The target is a YNCE-like beta-propeller domain-containing protein from Cryobacterium.

Target sequence: MVARTIWVANEDGDSLTAIDASTNTVATTHTGVDSPHNVRATQGAQSIWAASGKTSITVEIDSQTNAANGESATGAMPAHVIVTPDETRPYTTNNADHTVSAVDIATMTTIATIPVGDGPHGLRPSPDGKTIYVANNNGTTLGVIDTATNTQIDEIEVGKLPAQLAFSPDGDFV

Starting minibinder: RLPFDLERIIAYIRQNVKDAGDKSPMEPGVRYDLFAEARRTNGLIVVDIDLYDRERGRELSIVVFEPDN

Predicted structure:
Amino acid sequence: MVARTIWVANEDGDSLTAIDASTNTVATTHTGVDSPHNVRATQGAQSIWAASGKTSITVEIDSQTNAANGESATGAMPAHVIVTPDETRPYTTNNADHTVSAVDIATMTTIATIPVGDGPHGLRPSPDGKTIYVANNNGTTLGVIDTATNTQIDEIEVGKLPAQLAFSPDGDFV
Amino acid sequence: RLPFDLERIIAYIRQNVKDAGDKSPMEPGVRYDLFAEARRTNGLIVVDIDLYDRERGRELSIVVFEPDN
Repeated sequence: MVARTIWVANEDGDSLTAIDASTNTVATTHTGVDSPHNVRATQGAQSIWAASGKTSITVEIDSQTNAANGESATGAMPAHVIVTPDETRPYTTNNADHTVSAVDIATMTTIATIPVGDGPHGLRPSPDGKTIYVANNNGTTLGVIDTATNTQIDEIEVGKLPAQLAFSPDGDFV
Repeated sequence: RLPFDLERIIAYIRQNVKDAGDKSPMEPGVRYDLFAEARRTNGLIVVDIDLYDRERGRELSIVVFEPDN
């Protein structure tokens, strides 16, 4: 097991960097991930996904080898990426297209482009993986996506929310 | 390089996250809002961290893999 590893999305530096914290050295730099806004580990931490904002892709990286496994097309300006708890389906918010992309990891292909509210930014899966919650429009609406159908089944008007979703220790949104 | 105390966050998680579950350490942000999600899996503590700089409107996204000794 490698010592503490820190992955950093260098949005202004057009790279994704892995740092070995035991030596304080850069272990890996991925320069093909342009303007990465968000990086997220899968539930079991066997891979990391990053949104590449300038190239409109999402990229999977093997966390054991630090090598890129593949990529899939997104909509414009992907902001955040998460993967369902069963580790089969990444979702990205496409901020400029007002959609969410669903990716099938087994085929590394985008299997749905899901219309949501304006300017989606943050998203989170429910613990059971059946639902994706999306923060839209500077946090004024909360989109609800059904992962079985890959469709938005509800959009809840709320007061102002942060541009990204936050939660309490119990998993509630803040 | 990091605008927050990662060691304090890791220590909090180790003391307060005993099972697979979601705990977010809250850090009073003079300039930054910190949002973190942690879990124990496959011999690791995994922390997904988003820092939001309210004054500059910037975000920093980080994933930490910490051996769960």

However plausible they seem, all structures and binding effects here are computed, not measured.

## Candidate 1: Leu44 and Ser61

With binder substitutions Leu44 to Ala and Ser61 to Asn, the predicted interface is worse, so the starting design remains the parent sequence. Leu44, on the second strand, touches target Met1. Ser61, on the third, pairs backbones with target Ala9 and hydrogen-bonds to Asn38 and Val39. Asparagine may crowd that site, but the candidate cannot be placed reliably.

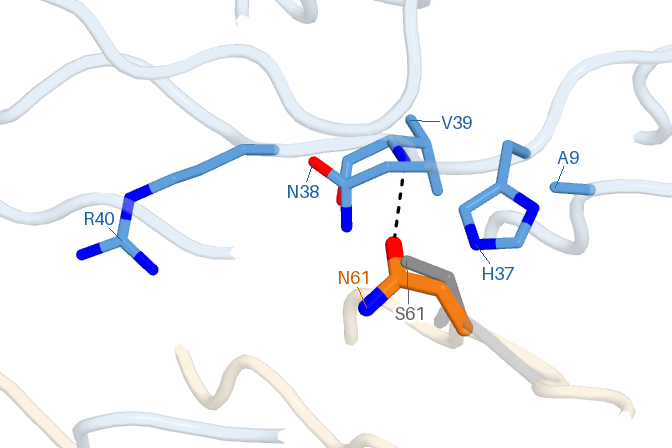
Ser61 to Asn (old side chain gray, new orange) near target Ala9, Asn38 and Val39 (blue). Here and below, any dashes link polar atoms that lie close in one sampled model; the discussion ignores those that don't recur across predictions.

## Candidate 2: Tyr12 and Asn16

For Tyr12 to Gln with Asn16 to Val, the prediction is much stronger binding. Neither original helix residue has a steady target contact. Now the binder shifts: Gln12 hydrogen-bonds to target Asn24 and the Ala21 backbone, while Val16 rests against target Ile19, Asn24, Thr25 and Val26. An amide and a small hydrophobic group plausibly suit this partly polar patch. Both substitutions are kept.

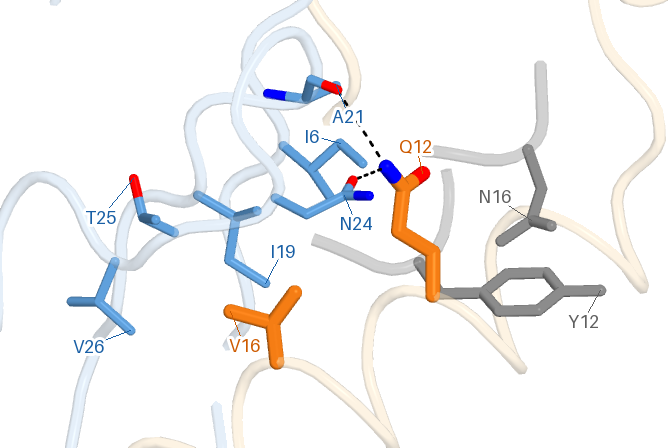
Tyr12 to Gln and Asn16 to Val near target Ile19, Ala21 and Asn24, with the old binder overlaid on the new pose.

## Candidate 3: Gln12 and Arg58

If the binder takes on Gln12 to Ile and Arg58 to Asp, its engagement is expected to weaken. Ile12 still touches target Asn24, but its side chain cannot hydrogen-bond. Asp58 gives up arginine's salt bridges to target Glu11 and Asp12, and may be repelled by them. Neither substitution is kept.

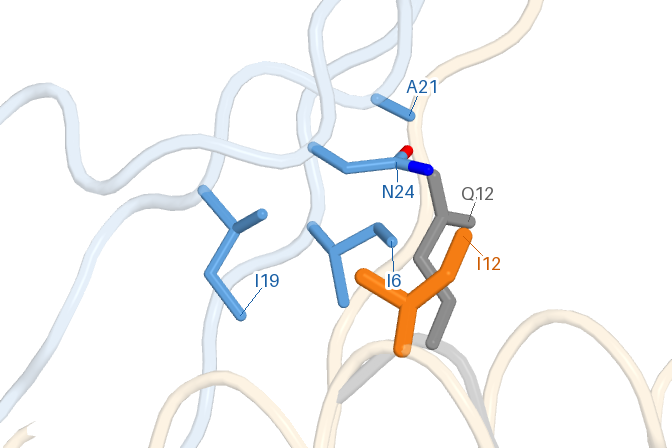
Gln12 to Ile near target Ala21 and Asn24.

## Candidate 4: Phe4 and Ile9

The modelled interface for Phe4 to Gln with Ile9 to Ser is far worse than that of the parent sequence, which stays. Both original residues lie against target Arg4, and Ile9 also meets target Ile6. Polar replacements probably remove useful hydrophobic packing, though no dependable bound structure emerges.

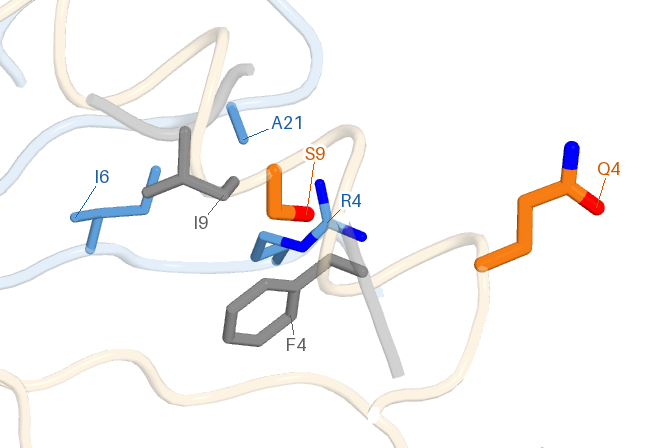
Phe4 to Gln and Ile9 to Ser, overlaid on the earlier pose, near target Arg4 and Ile6.

## Candidate 5: Val16 and Ser61

Val16 to Glu with Ser61 to Asp is predicted to reduce binding and is dropped. The binder shifts, and Glu16 loses valine's contacts, presumably because a charge suits target Ile19 and Val26 poorly. Asp61 still bonds to target Ala9 and Asn38, but no longer to the Val39 backbone.

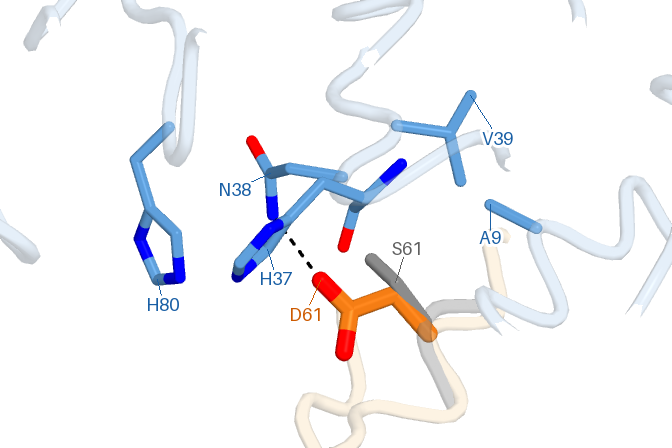
Ser61 to Asp near target Ala9, Asn38 and Val39.

## Candidate 6: Glu59 and Val64

Given Glu59 to Pro and Val64 to Arg, predicted engagement is severely impaired. In the parent sequence, Glu59 hydrogen-bonds to target Glu11, Asn38 and His80, while Val64 touches target Arg4 and Ile6. Proline could distort the third strand, and arginine could repel target Arg4, but the candidate's placement is uncertain. Both are discarded.

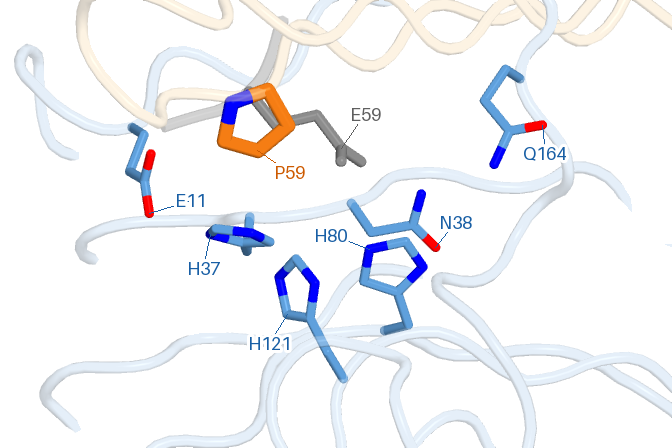
Glu59 to Pro near target Glu11, His37, Asn38 and His80.

## Candidate 7: Phe4 and Phe35

With Phe4 to Glu and Phe35 to Leu, the computed interface is far worse, and the parent sequence stands. Glu4 loses the contact with target Arg4 despite their opposite charges, suggesting that the ring's broad face serves better. On the first strand, Leu35 meets target Ala166 instead of Gln164. Either change could contribute.

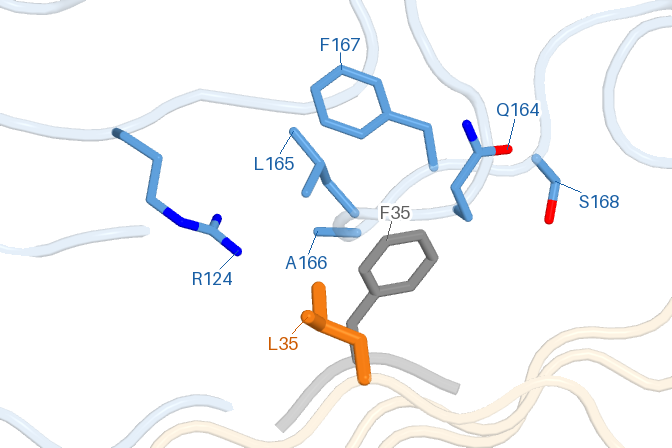
Phe35 to Leu near target Gln164 and Ala166.

## Candidate 8: Ile9 and Tyr52

For Ile9 to Val with Tyr52 to Phe, the prediction is enhanced binding, and both are carried forward. Val9 holds target Ile6 but releases Arg4. Tyr52 lies against target His121, whereas Phe52 only grazes Gln164. Binder Glu59 gains a hydrogen bond to target His121, perhaps helped by removal of the hydroxyl. Other contacts disappear, however, so the gain is not clearly explained.

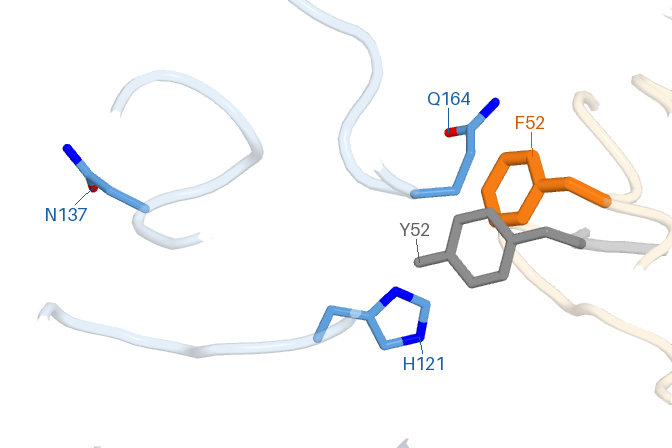
Tyr52 to Phe near target His121 and Gln164.

## Candidate 9: Ala11 and Ser24

If the binder adopts Ala11 to Asp and Ser24 to Asn, its engagement is expected to stay about the same. Neither helix position 11 nor loop position 24 touches the target consistently, before or after, which probably explains the tolerance. The parent sequence is unchanged.

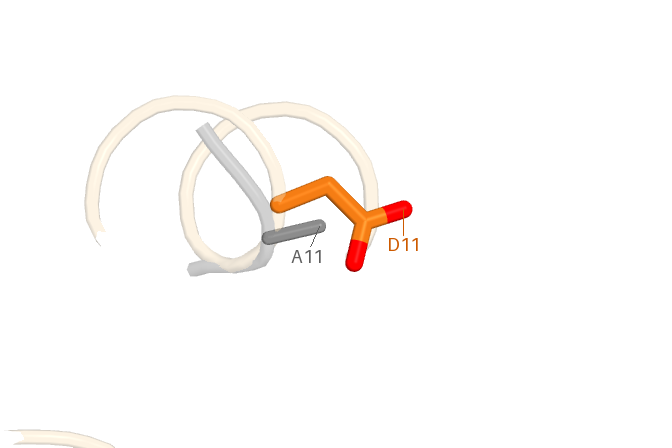
Ala11 to Asp, with no target residue close enough to draw.

## Candidate 10: Leu34 and Phe65

The predicted interface for Leu34 to Ser with Phe65 to Leu is better, and both join the parent sequence. Position 34, on the first strand, makes no lasting target contact either way. Leu65 keeps the backbone pairing with target Thr5 but trades packing against Trp7, Ala41, Ala45, Ile48 and Ser63 for Met1. Elsewhere, binder Asp48 gains a salt bridge to target Arg40, and binder Phe52 reaches target Ala163. The sheet may settle better with the smaller side chain, although neither substitution is tested alone.

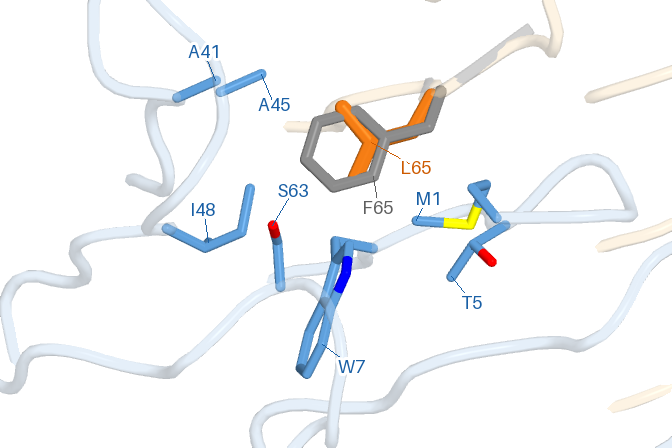
Phe65 to Leu near target Met1, Thr5 and Trp7.

## Candidate 11: Ile13 and Ser24

Ile13 to Val with Ser24 to Asn is predicted to reduce binding and is set aside. In the helix, Val13 retains target Val8 and Ile19 but loses Ile6, while Asn24 makes no steady contact. Since candidate 9 tolerates Asn24, the shorter side chain at 13 is the likelier cause.

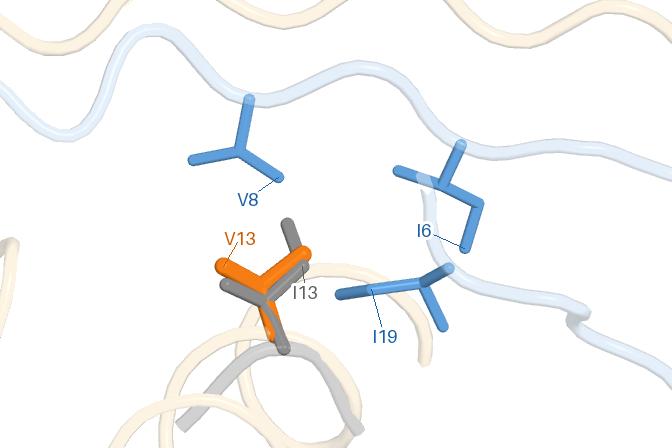
Ile13 to Val near target Ile6, Val8 and Ile19.

## Candidate 12: Ala20 and Ser24

With Ala20 to Val and Ser24 to Asn, engagement is expected to suffer, so neither stays. Ala20, in the helix, sits against target Val26, whereas Val20 merely brushes target Asn10 and Asp12. Binder Asn24 remains unengaged, and binder Lys23 loses its backbone hydrogen bond to target Asn10. Valine's branching may be awkward here.

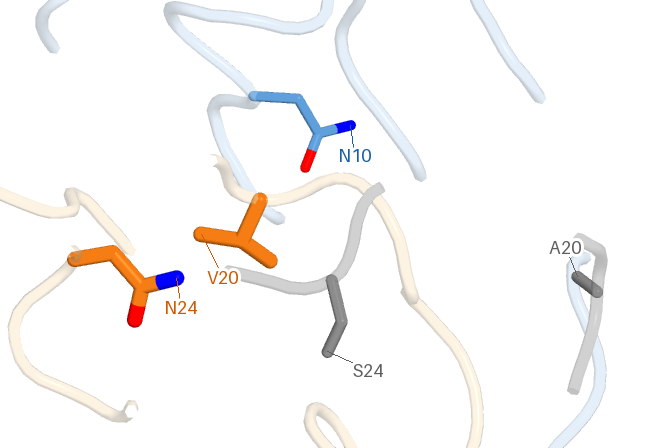
Ala20 to Val and Ser24 to Asn near target Asn10, with the old binder overlaid on the new pose.

## Candidate 13: Ala11 and Met26

The modelled interface for Ala11 to Asp with Met26 to Pro is worse than that of the parent sequence, which is retained. Neither position holds the target before or after, yet binder Lys23 loses target Asn10 and Asp12, and binder Asp48 loses its salt bridge to target Arg40. Proline restricts the backbone and may reshape the loop carrying Lys23.

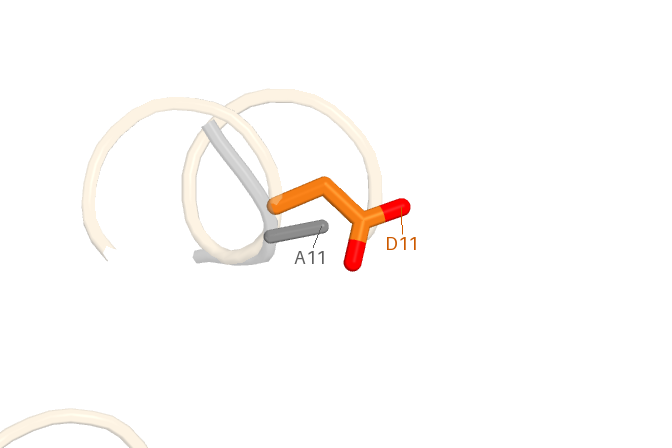
Ala11 to Asp, with no target residue within drawing range.

## Candidate 14: Arg39 and Ile62

For Arg39 to Leu with Ile62 to Tyr, the prediction is sharply reduced binding, and both are dropped. Arg39, on the first strand, hydrogen-bonds to the backbone of target Ala41, Thr42 and Gln43, which a leucine side chain cannot do. Ile62 only skims target Ile6, Trp7 and Val39, but tyrosine might crowd the paired strands. Without a trustworthy bound model, both explanations remain tentative.

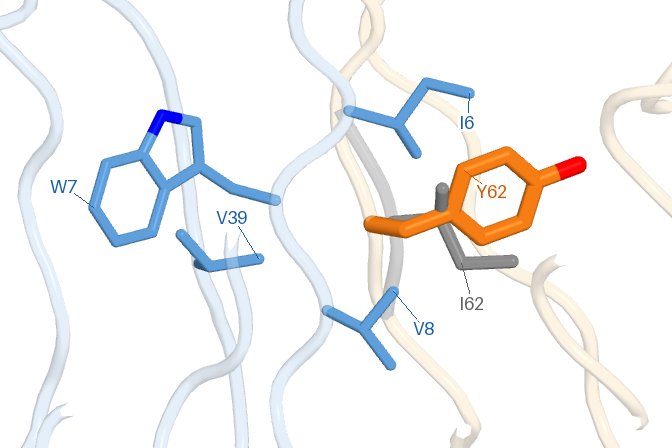
Ile62 to Tyr near target Ile6, Trp7 and Val39.

## Candidate 15: Ser24 and Met26

If the binder takes on Ser24 to Asn and Met26 to Pro, its predicted engagement is greatly impaired. Binder Asn24 now touches target Asp12, while Pro26, like methionine, has no steady partner. Binder Phe4 loses target Arg4, and Lys23 again loses target Asn10 and Asp12. The parallel with candidate 13 suggests that proline disturbs the loop, perhaps more so beside Asn24. Neither is kept.

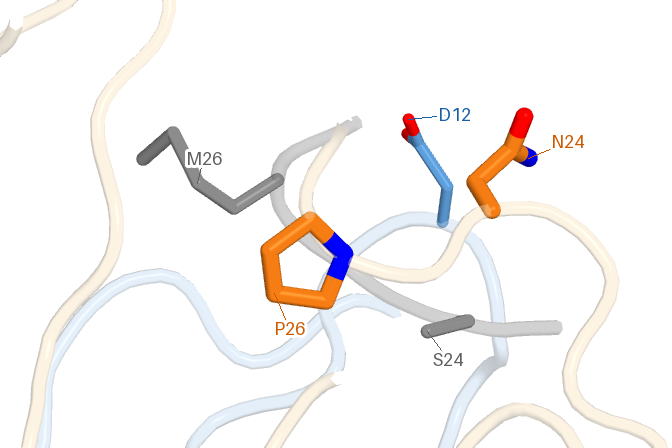
Ser24 to Asn and Met26 to Pro near target Asp12, with the old binder overlaid on the new pose.

## The resulting design

Candidate 10 is the best overall, with predicted binding far better than at the start. It carries Ile9 to Val, Tyr12 to Gln, Asn16 to Val, Leu34 to Ser, Tyr52 to Phe and Phe65 to Leu.

Final sequence: RLPFDLERVIAQIRQVVKDAGDKSPMEPGVRYDSFAEARRTNGLIVVDIDLFDRERGRELSIVVLEPDN

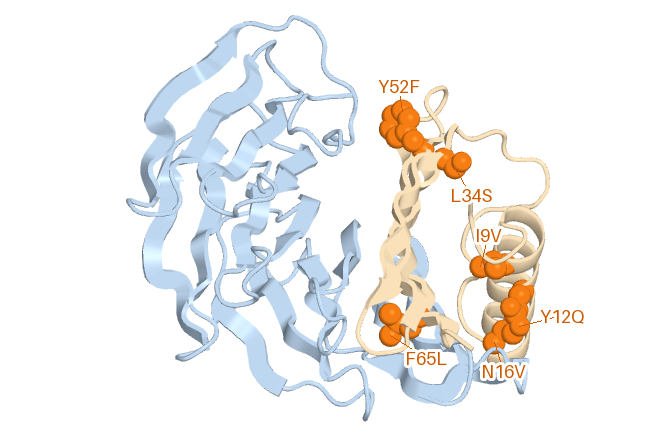
The final complex, with the target pale blue, the binder pale orange and the substituted side chains as orange spheres.

The predictions favor a binder strand whose positions 61, 63 and 65 pair backbones with target Ala9, Trp7 and Thr5. A small polar serine suits 61, leucine suffices at 65, and Glu59 hydrogen-bonds to target His37, His80 and His121. On neighboring strands, Arg39 bonds to the target backbone, while the untested acids Glu37, Asp48 and Asp50 meet target Arg124 and Arg40.

Along the helix, the models favor hydrophobic Val9, Ile13, Val16 and a small Ala20 against the target patch of Ile6, Val8, Ile19 and Val26, with a hydrogen-bonding glutamine at 12. An aromatic ring at binder position 4 covers target Arg4.

Because substitutions come in pairs, individual preferences are inferences. With that caution, the predictions argue against polar or charged residues at binder positions 4, 9 and 16, a shorter side chain at 13, and added bulk at 20, 61 or 62. They also disfavor proline at 26 or 59, arginine at 64, and giving up Gln12, Arg39 or Arg58.